Variants of a minibinder against a Chromatiaceae nucleic acid-binding protein

Our target is a nucleic acid-binding protein from Chromatiaceae: MPDTICNTSPLIALDNIGLLGLLEGVYGRVLVAEEVRNEFGSGLPGWIDVVPVQNRNLIRALQLSIDLGESATLALAMERQDARVILDDLKGRKAAQRLGVSFTGLLGVAIKGKQMGVIESVDNVMTRLKQEAPTQSVGASWGEPQGAQR

We start from this 74-residue minibinder: MSRRERRRRLVEELKVAARALERPDKEEARKIIADAESGKLSDDELENAILEIEEVFEEYGDVEELYKEIKKIL

Folding the sequences together gives this model.
């Protein structure tokens, strides 16, 4: 079963529409590089693991072509025996192809989510992602630790 | 291949890929086709969308062979 490693931009996009929980529903557990956690800037749900990248020189080399989050995401993926990355940008996807790293995007996540019964409509999700959602992410913080009250 | 010819192939490829998505979600497929036909997507946006859909087909298997056959013609 492959590790699923998410870049910053897809993570922010889902959070903005209150659907971070889609990642949990489809993959159960998701990894992010420390650099992605830092770029995200908010607290992460407990089902997202923050994992350090060991080959930091690879991050620096990849940064010549792609941004920091993508570089760390791909470097982390290359340290795993079986990993898939979630990327939304052409340059990052092309870099993944050159490195032999499997990738998917939010369309693929939504399609898998519909197949698994996590969501009912791919179109609904993709429409919401294209709209800049206001602070609805506050009301859809599904991964936040539950306090003493429900 | 000229840049105009390459763009035409990208539009056609995206439309074919999106038609294969009608099985999982007809409305999203129709929106992607309309976007491809609009002339509003850049070459990079067309290529990015194609790459995203190709990964779906690897996981979603039942349309992969049709898409691969059509891609050979483009």
């Amino acid at each position: 079963m492959p590790d699923t490693i998410c870049n910053t931009s897809p993570l922010i996009a889902l959070d903005n529409i209150g659907l971070l929980g889609l990642l949990e529903g489809v993959y159960g557990r998701v990894l992010v590089a420390e650099e992605v956690r830092n770029e995200f800037g908010s607290g992460l749900p407990g089902w997202i693991d923050v994992v350090p990248v060991q080959n930091r020189n690879l991050i620096r080399a990849l940064q010549l072509s792609i941004d920091l989050g993508e570089s760390a995401t791909l470097a982390l993926a290359m340290e795993r025996q079986d990993a898939r990355v979630i990327l939304d940008d052409l340059k990052g996807r092309k870099a993944a192809q050159r490195l032999g790293v499997s990738f998917t995007g939010l369309l693929g996540v939504a399609i898998k989510g519909k197949q698994m019964g996590v969501i009912e409509s791919v179109d609904n999700v993709m429409t919401r992602l294209k709209q800049e959602a206001p602070t609805q992410s506050v009301g859809a913080s599904w991964g936040e630790p539950q306090g003493a009250q429900r | 291949m000229s840049r105009r010819e390459r763009r035409r192939r990208l539009v056609e490829e995206l439309k074919v890929a999106a038609r294969a998505l009608e099985r999982p979600d007809k409305e999203e497929a129709r929106k992607i086709i309309a976007d491809a036909e609009s002339g509003k997507l850049s070459d990079d946006e067309l290529e990015n969308a194609i790459l995203e859909i190709e990964e779906v087909f690897e996981e979603y298997g039942d349309v992969e062979e049709l898409y691969k056959e059509i891609k050979k013609i483009l």

Every structure and effect I describe comes from a computed prediction of the interface, not from measurement.

1. We begin with proline in place of the binder's Gly61, a helix 4 residue with no steady target contact. In a word, predicted binding is better, and this variant becomes the parent sequence. Pro61 doesn't engage the target either, and some contacts elsewhere disappear, so the interface doesn't explain the gain.

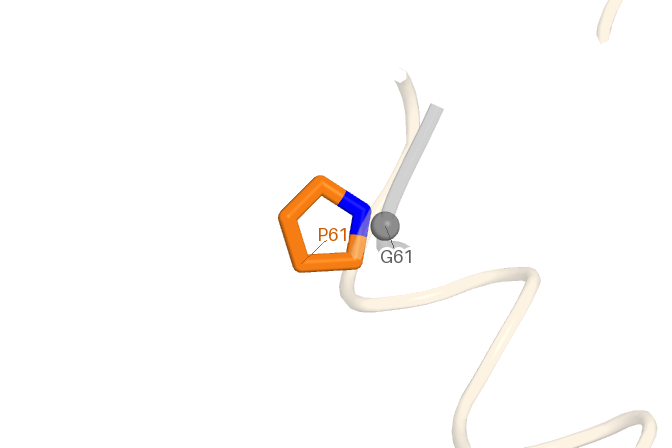
Proline (orange) in place of Gly61 (gray), with the old binder overlaid on the new pose and no target residue (blue elsewhere) near enough to draw. Each close-up shows one of several predicted models, with close polar atoms joined by dashes; the description keeps to bonds found in a majority of the models.

2. Next, in helix 3, come arginine in place of Glu47 and glycine in place of Glu52. Glu47 touches target Leu90 and pairs with Lys94; Glu52 forms a salt bridge with target Arg93 and hydrogen-bonds to the backbone of Leu106 and Leu107. Predicted binding, given both substitutions, drops sharply, so we keep neither. No reliable complex emerges. Losing acids opposite basic residues probably hurts, though this variant can't divide the blame.

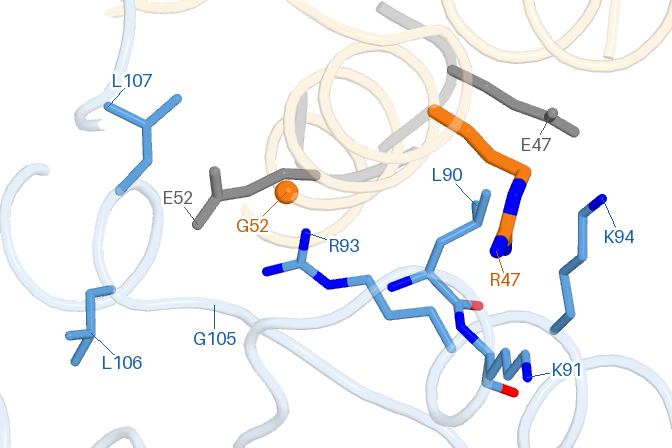
Arg47 and Gly52 overlaid on the parent pose, near target Leu90, Arg93 and Lys94.

3. Now take histidine in place of Glu52 alone, changing the partner of target Arg93. This substitution is expected to weaken the complex greatly, and the parent sequence stands. The binder can't be placed with confidence, plausibly because a bulky, mostly neutral ring cannot replace the negative charge.

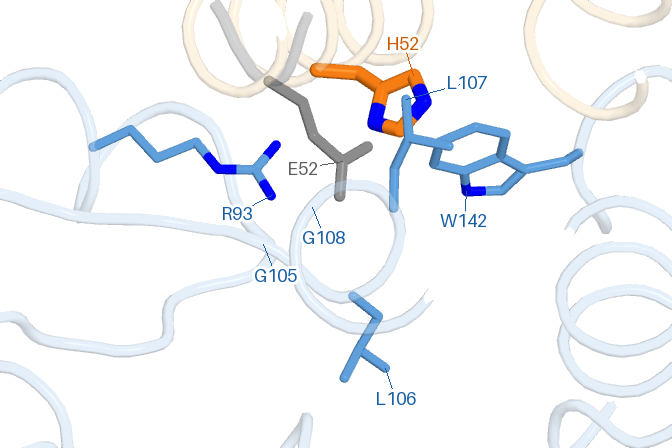
Histidine in place of Glu52, overlaid on the parent pose near target Arg93, Leu106 and Leu107.

4. Further along helix 3, we have threonine in place of Glu59, which just grazes target Arg84 and Lys112. Carrying it, the binder is predicted to attach less firmly, so Glu59 stays. Thr59 makes no lasting contact, suggesting that even a loosely placed acid helps near these positive charges.

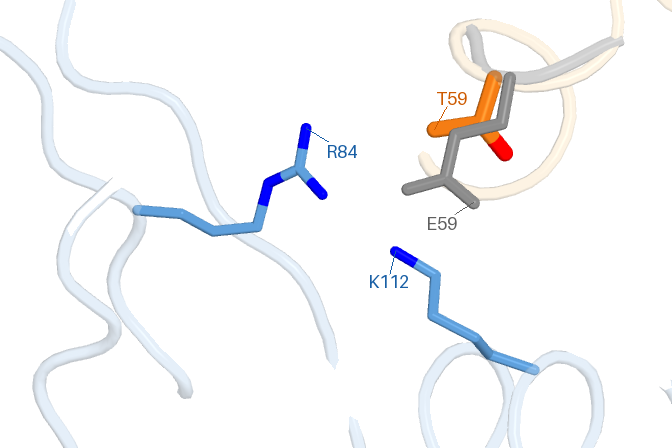
Threonine in place of Glu59, with target Arg84 and Lys112.

5. Consider glutamate in place of Arg19, in helix 1, with no regular target partner. When it enters the parent sequence, modelled binding declines steeply, and we discard it. There is no trustworthy pose, and no direct contact accounts for the loss. Perhaps reversing the charge disturbs the binder's own fold.

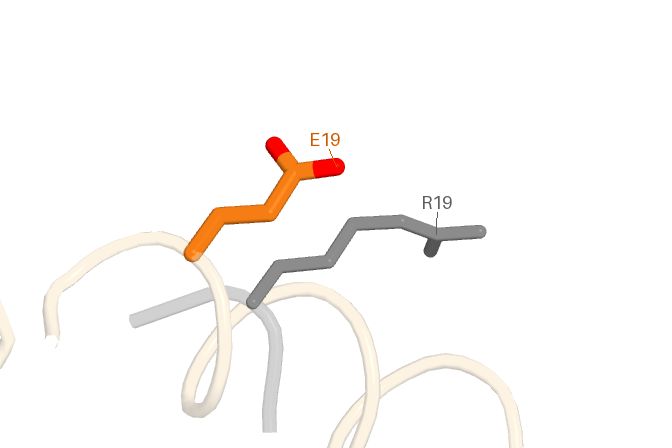
Glutamate in place of Arg19, overlaid on the parent pose with no target residue in range.

6. In helix 2, we try methionine in place of Glu28, which lies against target Leu107, Val122 and Met126, near the like-charged Asp123. This variant's predicted binding roughly parallels that of the parent sequence, which we retain. Met28 touches target Val122, Asp123, Met126 and Trp142. Apparently, trading the repulsion for a greasy side chain buys little here.

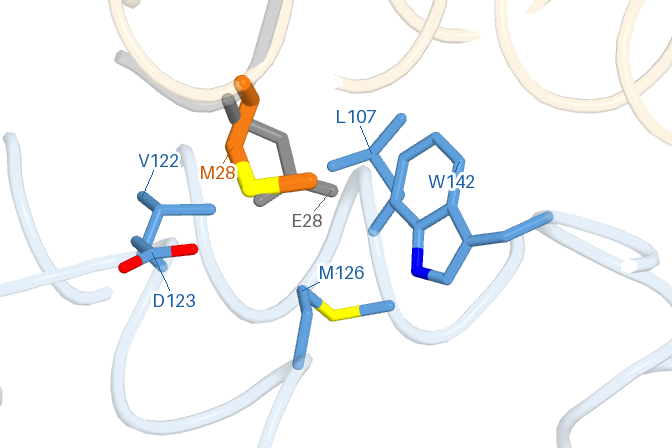
Methionine in place of Glu28, with target Val122, Asp123, Met126 and Trp142.

7. What about serine in place of Val56, where helix 3 meets target Ile111? If I had to sum up the prediction, it'd be much worse, so valine stays. No convincing complex forms, likely because small, polar serine covers this hydrophobic patch poorly.

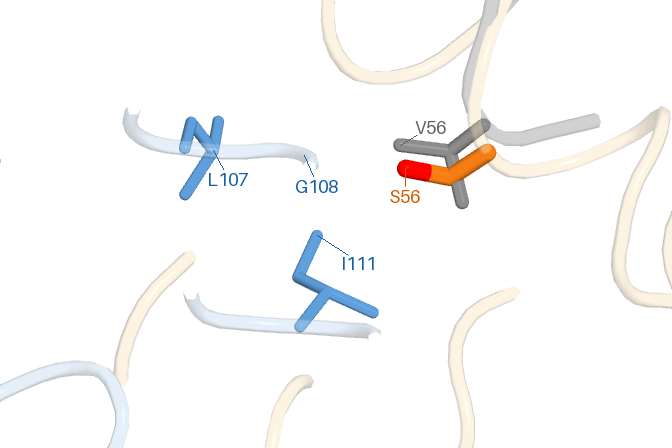
Serine in place of Val56, with target Leu107, Gly108 and Ile111.

8. Next door is serine in place of Glu55, which rests on target Phe103. Computed binding, given this substitution, rises, and Ser55 joins the parent sequence. It still touches that ring, and now the binder's Leu51 does too. A smaller, uncharged side chain may let the helix settle against the aromatic surface.

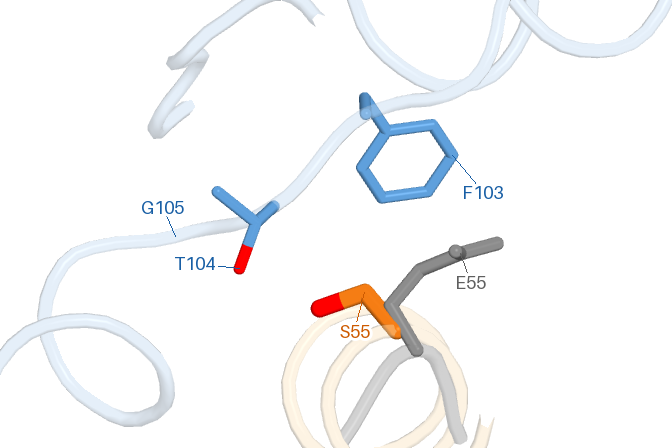
Serine in place of Glu55, with target Phe103, Thr104 and Gly105.

9. Now comes tyrosine in place of Asn48. This helix 3 asparagine nestles against target Asp89, Leu90 and Arg93, hydrogen-bonding to Arg93 and the backbone of Asp88 and Leu90. Note that tyrosine is expected to weaken the complex severely, so we leave it behind. The binder's placement becomes uncertain; I suspect the ring is too large for this snug polar site.

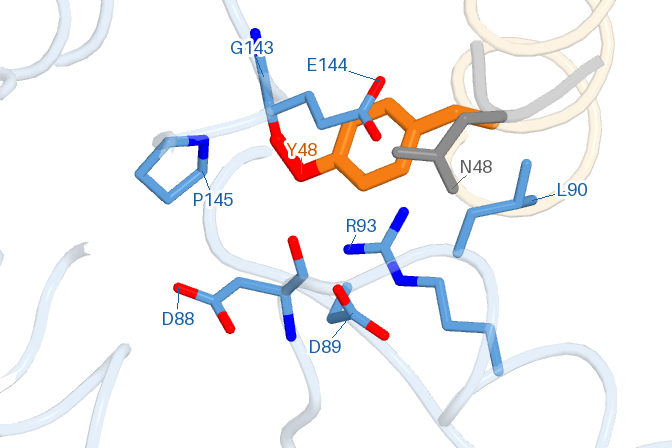
Tyrosine in place of Asn48, with target Asp88, Asp89, Leu90 and Arg93.

10. This variant has lysine in place of Glu52, the partner of target Arg93, and glycine in place of Glu58, which brushes target Ser102 and Phe103. Carrying both, the binder is predicted to attach far less firmly, and neither is kept. It finds no dependable pose. Lysine could repel the arginine and glycine could loosen helix 3, but we can't separate their effects.

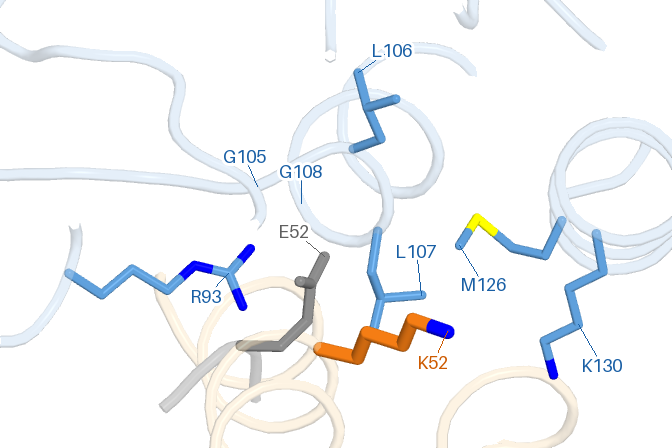
Lysine in place of Glu52, overlaid on the parent pose near target Arg93, Leu106 and Leu107.

11. Here we pair valine in place of Ile53, which skims target Leu107 from helix 3, with lysine in place of Ile70, off the interface in helix 4. When they enter the parent sequence, predicted binding improves, and both carry forward. Their contacts are unchanged, although the binder's Lys31 now leans on target Asp123. That gives no clear explanation, and neither substitution can claim the credit alone.

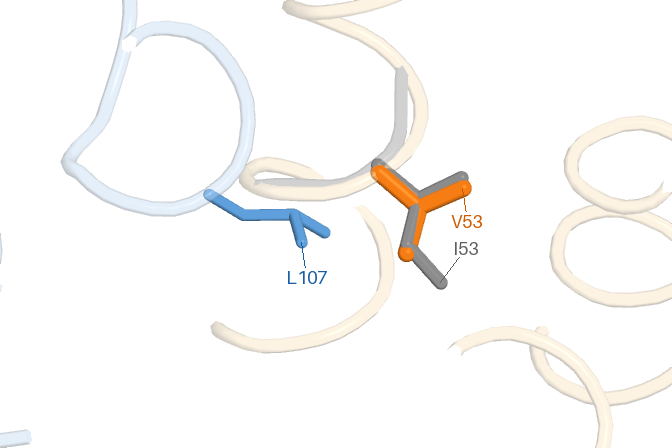
Valine in place of Ile53, with target Leu107.

12. Back in helix 1, we have leucine in place of Pro24, which touches target Ile111. This variant outperforms the parent sequence in predicted binding and replaces it. Leu24 keeps that contact. Elsewhere, binder Glu58 gains a hydrogen bond to target Ser102, while binder Lys31 and Tyr60 lose some packing. Leucine may suit the hydrophobic neighbor, or its own helix, better than proline does.

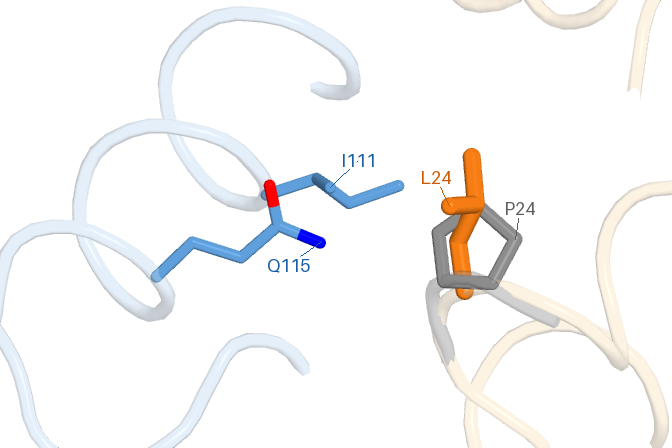
Leucine in place of Pro24, with target Ile111 and Gln115.

13. Take histidine in place of Asn48, which bonds to the backbone of target Asp88 and Leu90, plus methionine in place of Leu51, which rests against target Arg93. My one-word summary of the prediction is worse, so both are set aside. His48 still bonds to target Asp88 and Arg93 but loses the Leu90 bond, while Met51 spreads across target Arg93, Lys94, Gln97 and Phe103. Lost hydrogen bonding may outweigh the added packing, though neither change is tested alone.

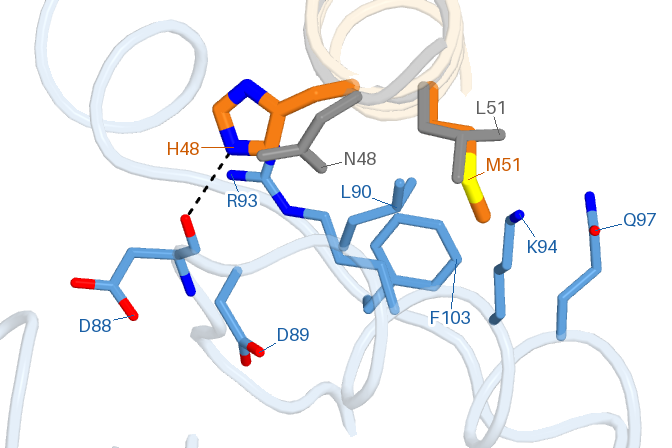
The new His48 and Met51, with target Asp88, Leu90, Arg93, Gln97 and Phe103.

14. In helix 2 come aspartate in place of Glu27 and arginine in place of Glu28; both glutamates sit near target Asp123. Expected binding, given this pair, stays about level, and the parent sequence is unchanged. Asp27 falls out of contact, Arg28 forms a salt bridge with target Asp123, and binder Lys31 loses its bond to target Thr127. These changes may cancel, or charge pairing here may matter little.

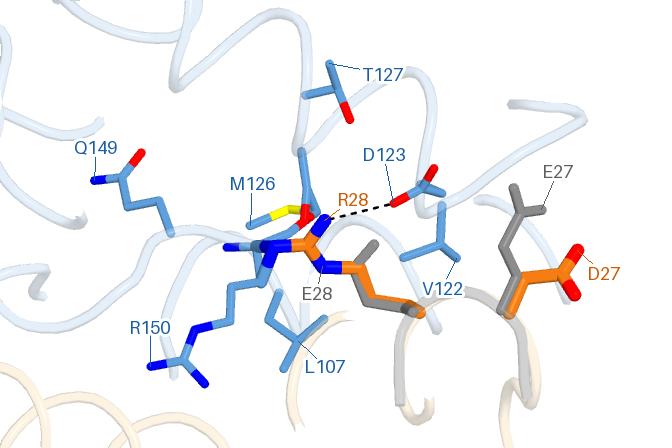
The new Asp27 and Arg28, with target Val122, Asp123, Met126 and Thr127.

15. Now we combine tyrosine in place of Lys31, which pairs with target Asp123 and bonds to Thr127, and asparagine in place of Ala49, a helix 3 residue without a steady target partner. Together they are expected to leave the complex about as strong, and we don't adopt them. Tyr31 lies against target Asp123 and Arg150, while Asn49 stays unengaged. The lysine's salt bridge seems replaceable.

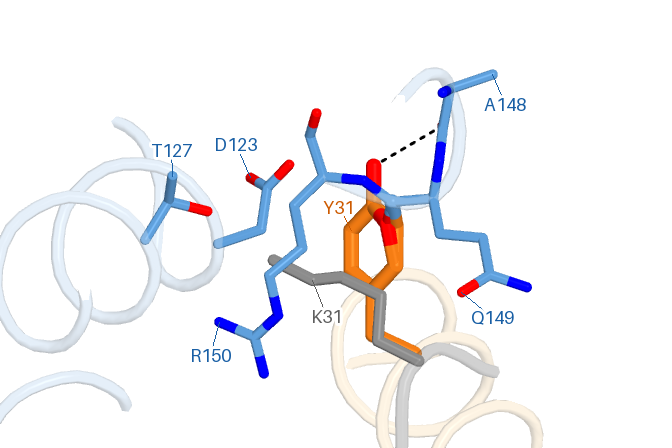
Tyrosine in place of Lys31, with target Asp123, Thr127 and Arg150.

16. Consider aspartate in place of Glu52, which holds target Arg93 and the backbone of Leu106 and Leu107. Carrying it, the binder is predicted to attach about as firmly, and we stay with glutamate. The shorter Asp52 loses the backbone bonds but preserves the salt bridge. Set beside glycine, histidine and lysine, this suggests that negative charge is what counts.

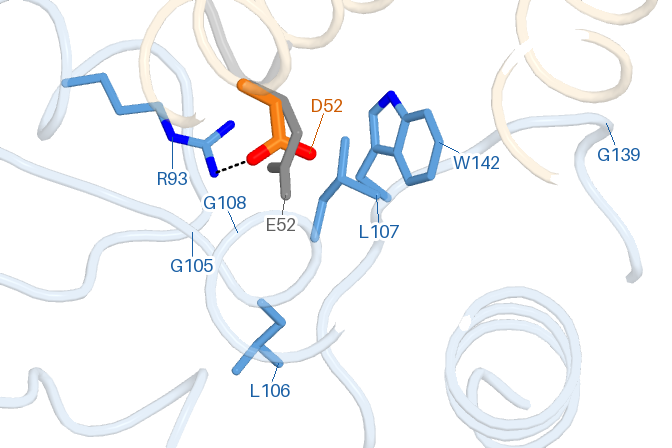
Aspartate in place of Glu52, with target Arg93, Leu106 and Leu107.

17. Then there is glutamate in place of Asn48, the hydrogen-bond partner of target Asp88, Leu90 and Arg93. When it enters the parent sequence, computed binding declines, so asparagine remains. Glu48 still touches target Asp89 and Leu90 and keeps a backbone bond to Arg93, but the side-chain hydrogen bonds vanish. A likely reason is that a carboxylate, unlike an amide, cannot donate them to backbone carbonyls.

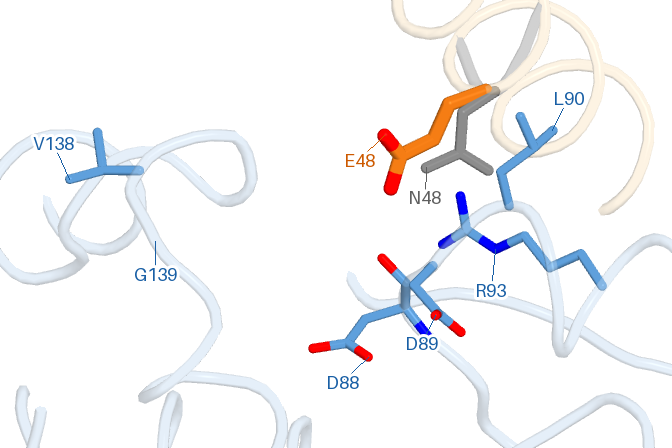
Glutamate in place of Asn48, with target Asp88, Asp89, Leu90 and Arg93.

The best design of the series carries Leu24, Val53, Ser55, Pro61 and Lys70, and ranks far above the start in predicted binding, with a confidently modelled interface: MSRRERRRRLVEELKVAARALERLDKEEARKIIADAESGKLSDDELENAILEVESVFEEYPDVEELYKEKKKIL

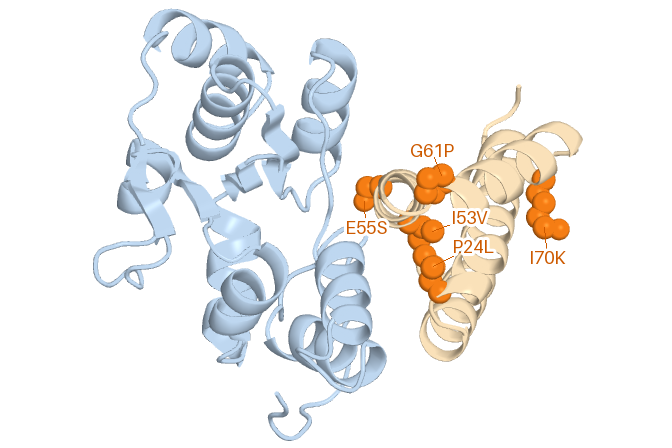
The final complex, with the target pale blue, the binder pale orange and the substituted side chains as orange spheres.

So what does this target want? The predictions favor an interface carried by the binder's helix 3. Position 48 does best with asparagine, whose compact amide bonds to the target backbone around Asp88 and Leu90. Position 52 needs an acid, of either length, facing target Arg93. Position 56 prefers hydrophobic valine against target Leu107 and Ile111, and position 59 prefers glutamate near target Arg84 and Lys112.

Around that core, the predictions favor small serine at 55 beside target Phe103, and leucine at 24 beside target Ile111. They also favor the binder's Arg19, Pro61 and the Val53 and Lys70 pair, for reasons the contacts don't reveal. Binder positions 27, 28 and 31 appear tolerant. What the predictions warn against is a ring or an acid at 48, a small polar residue at 56, a charge reversal at 19, and losing the negative charge at 52 or 59.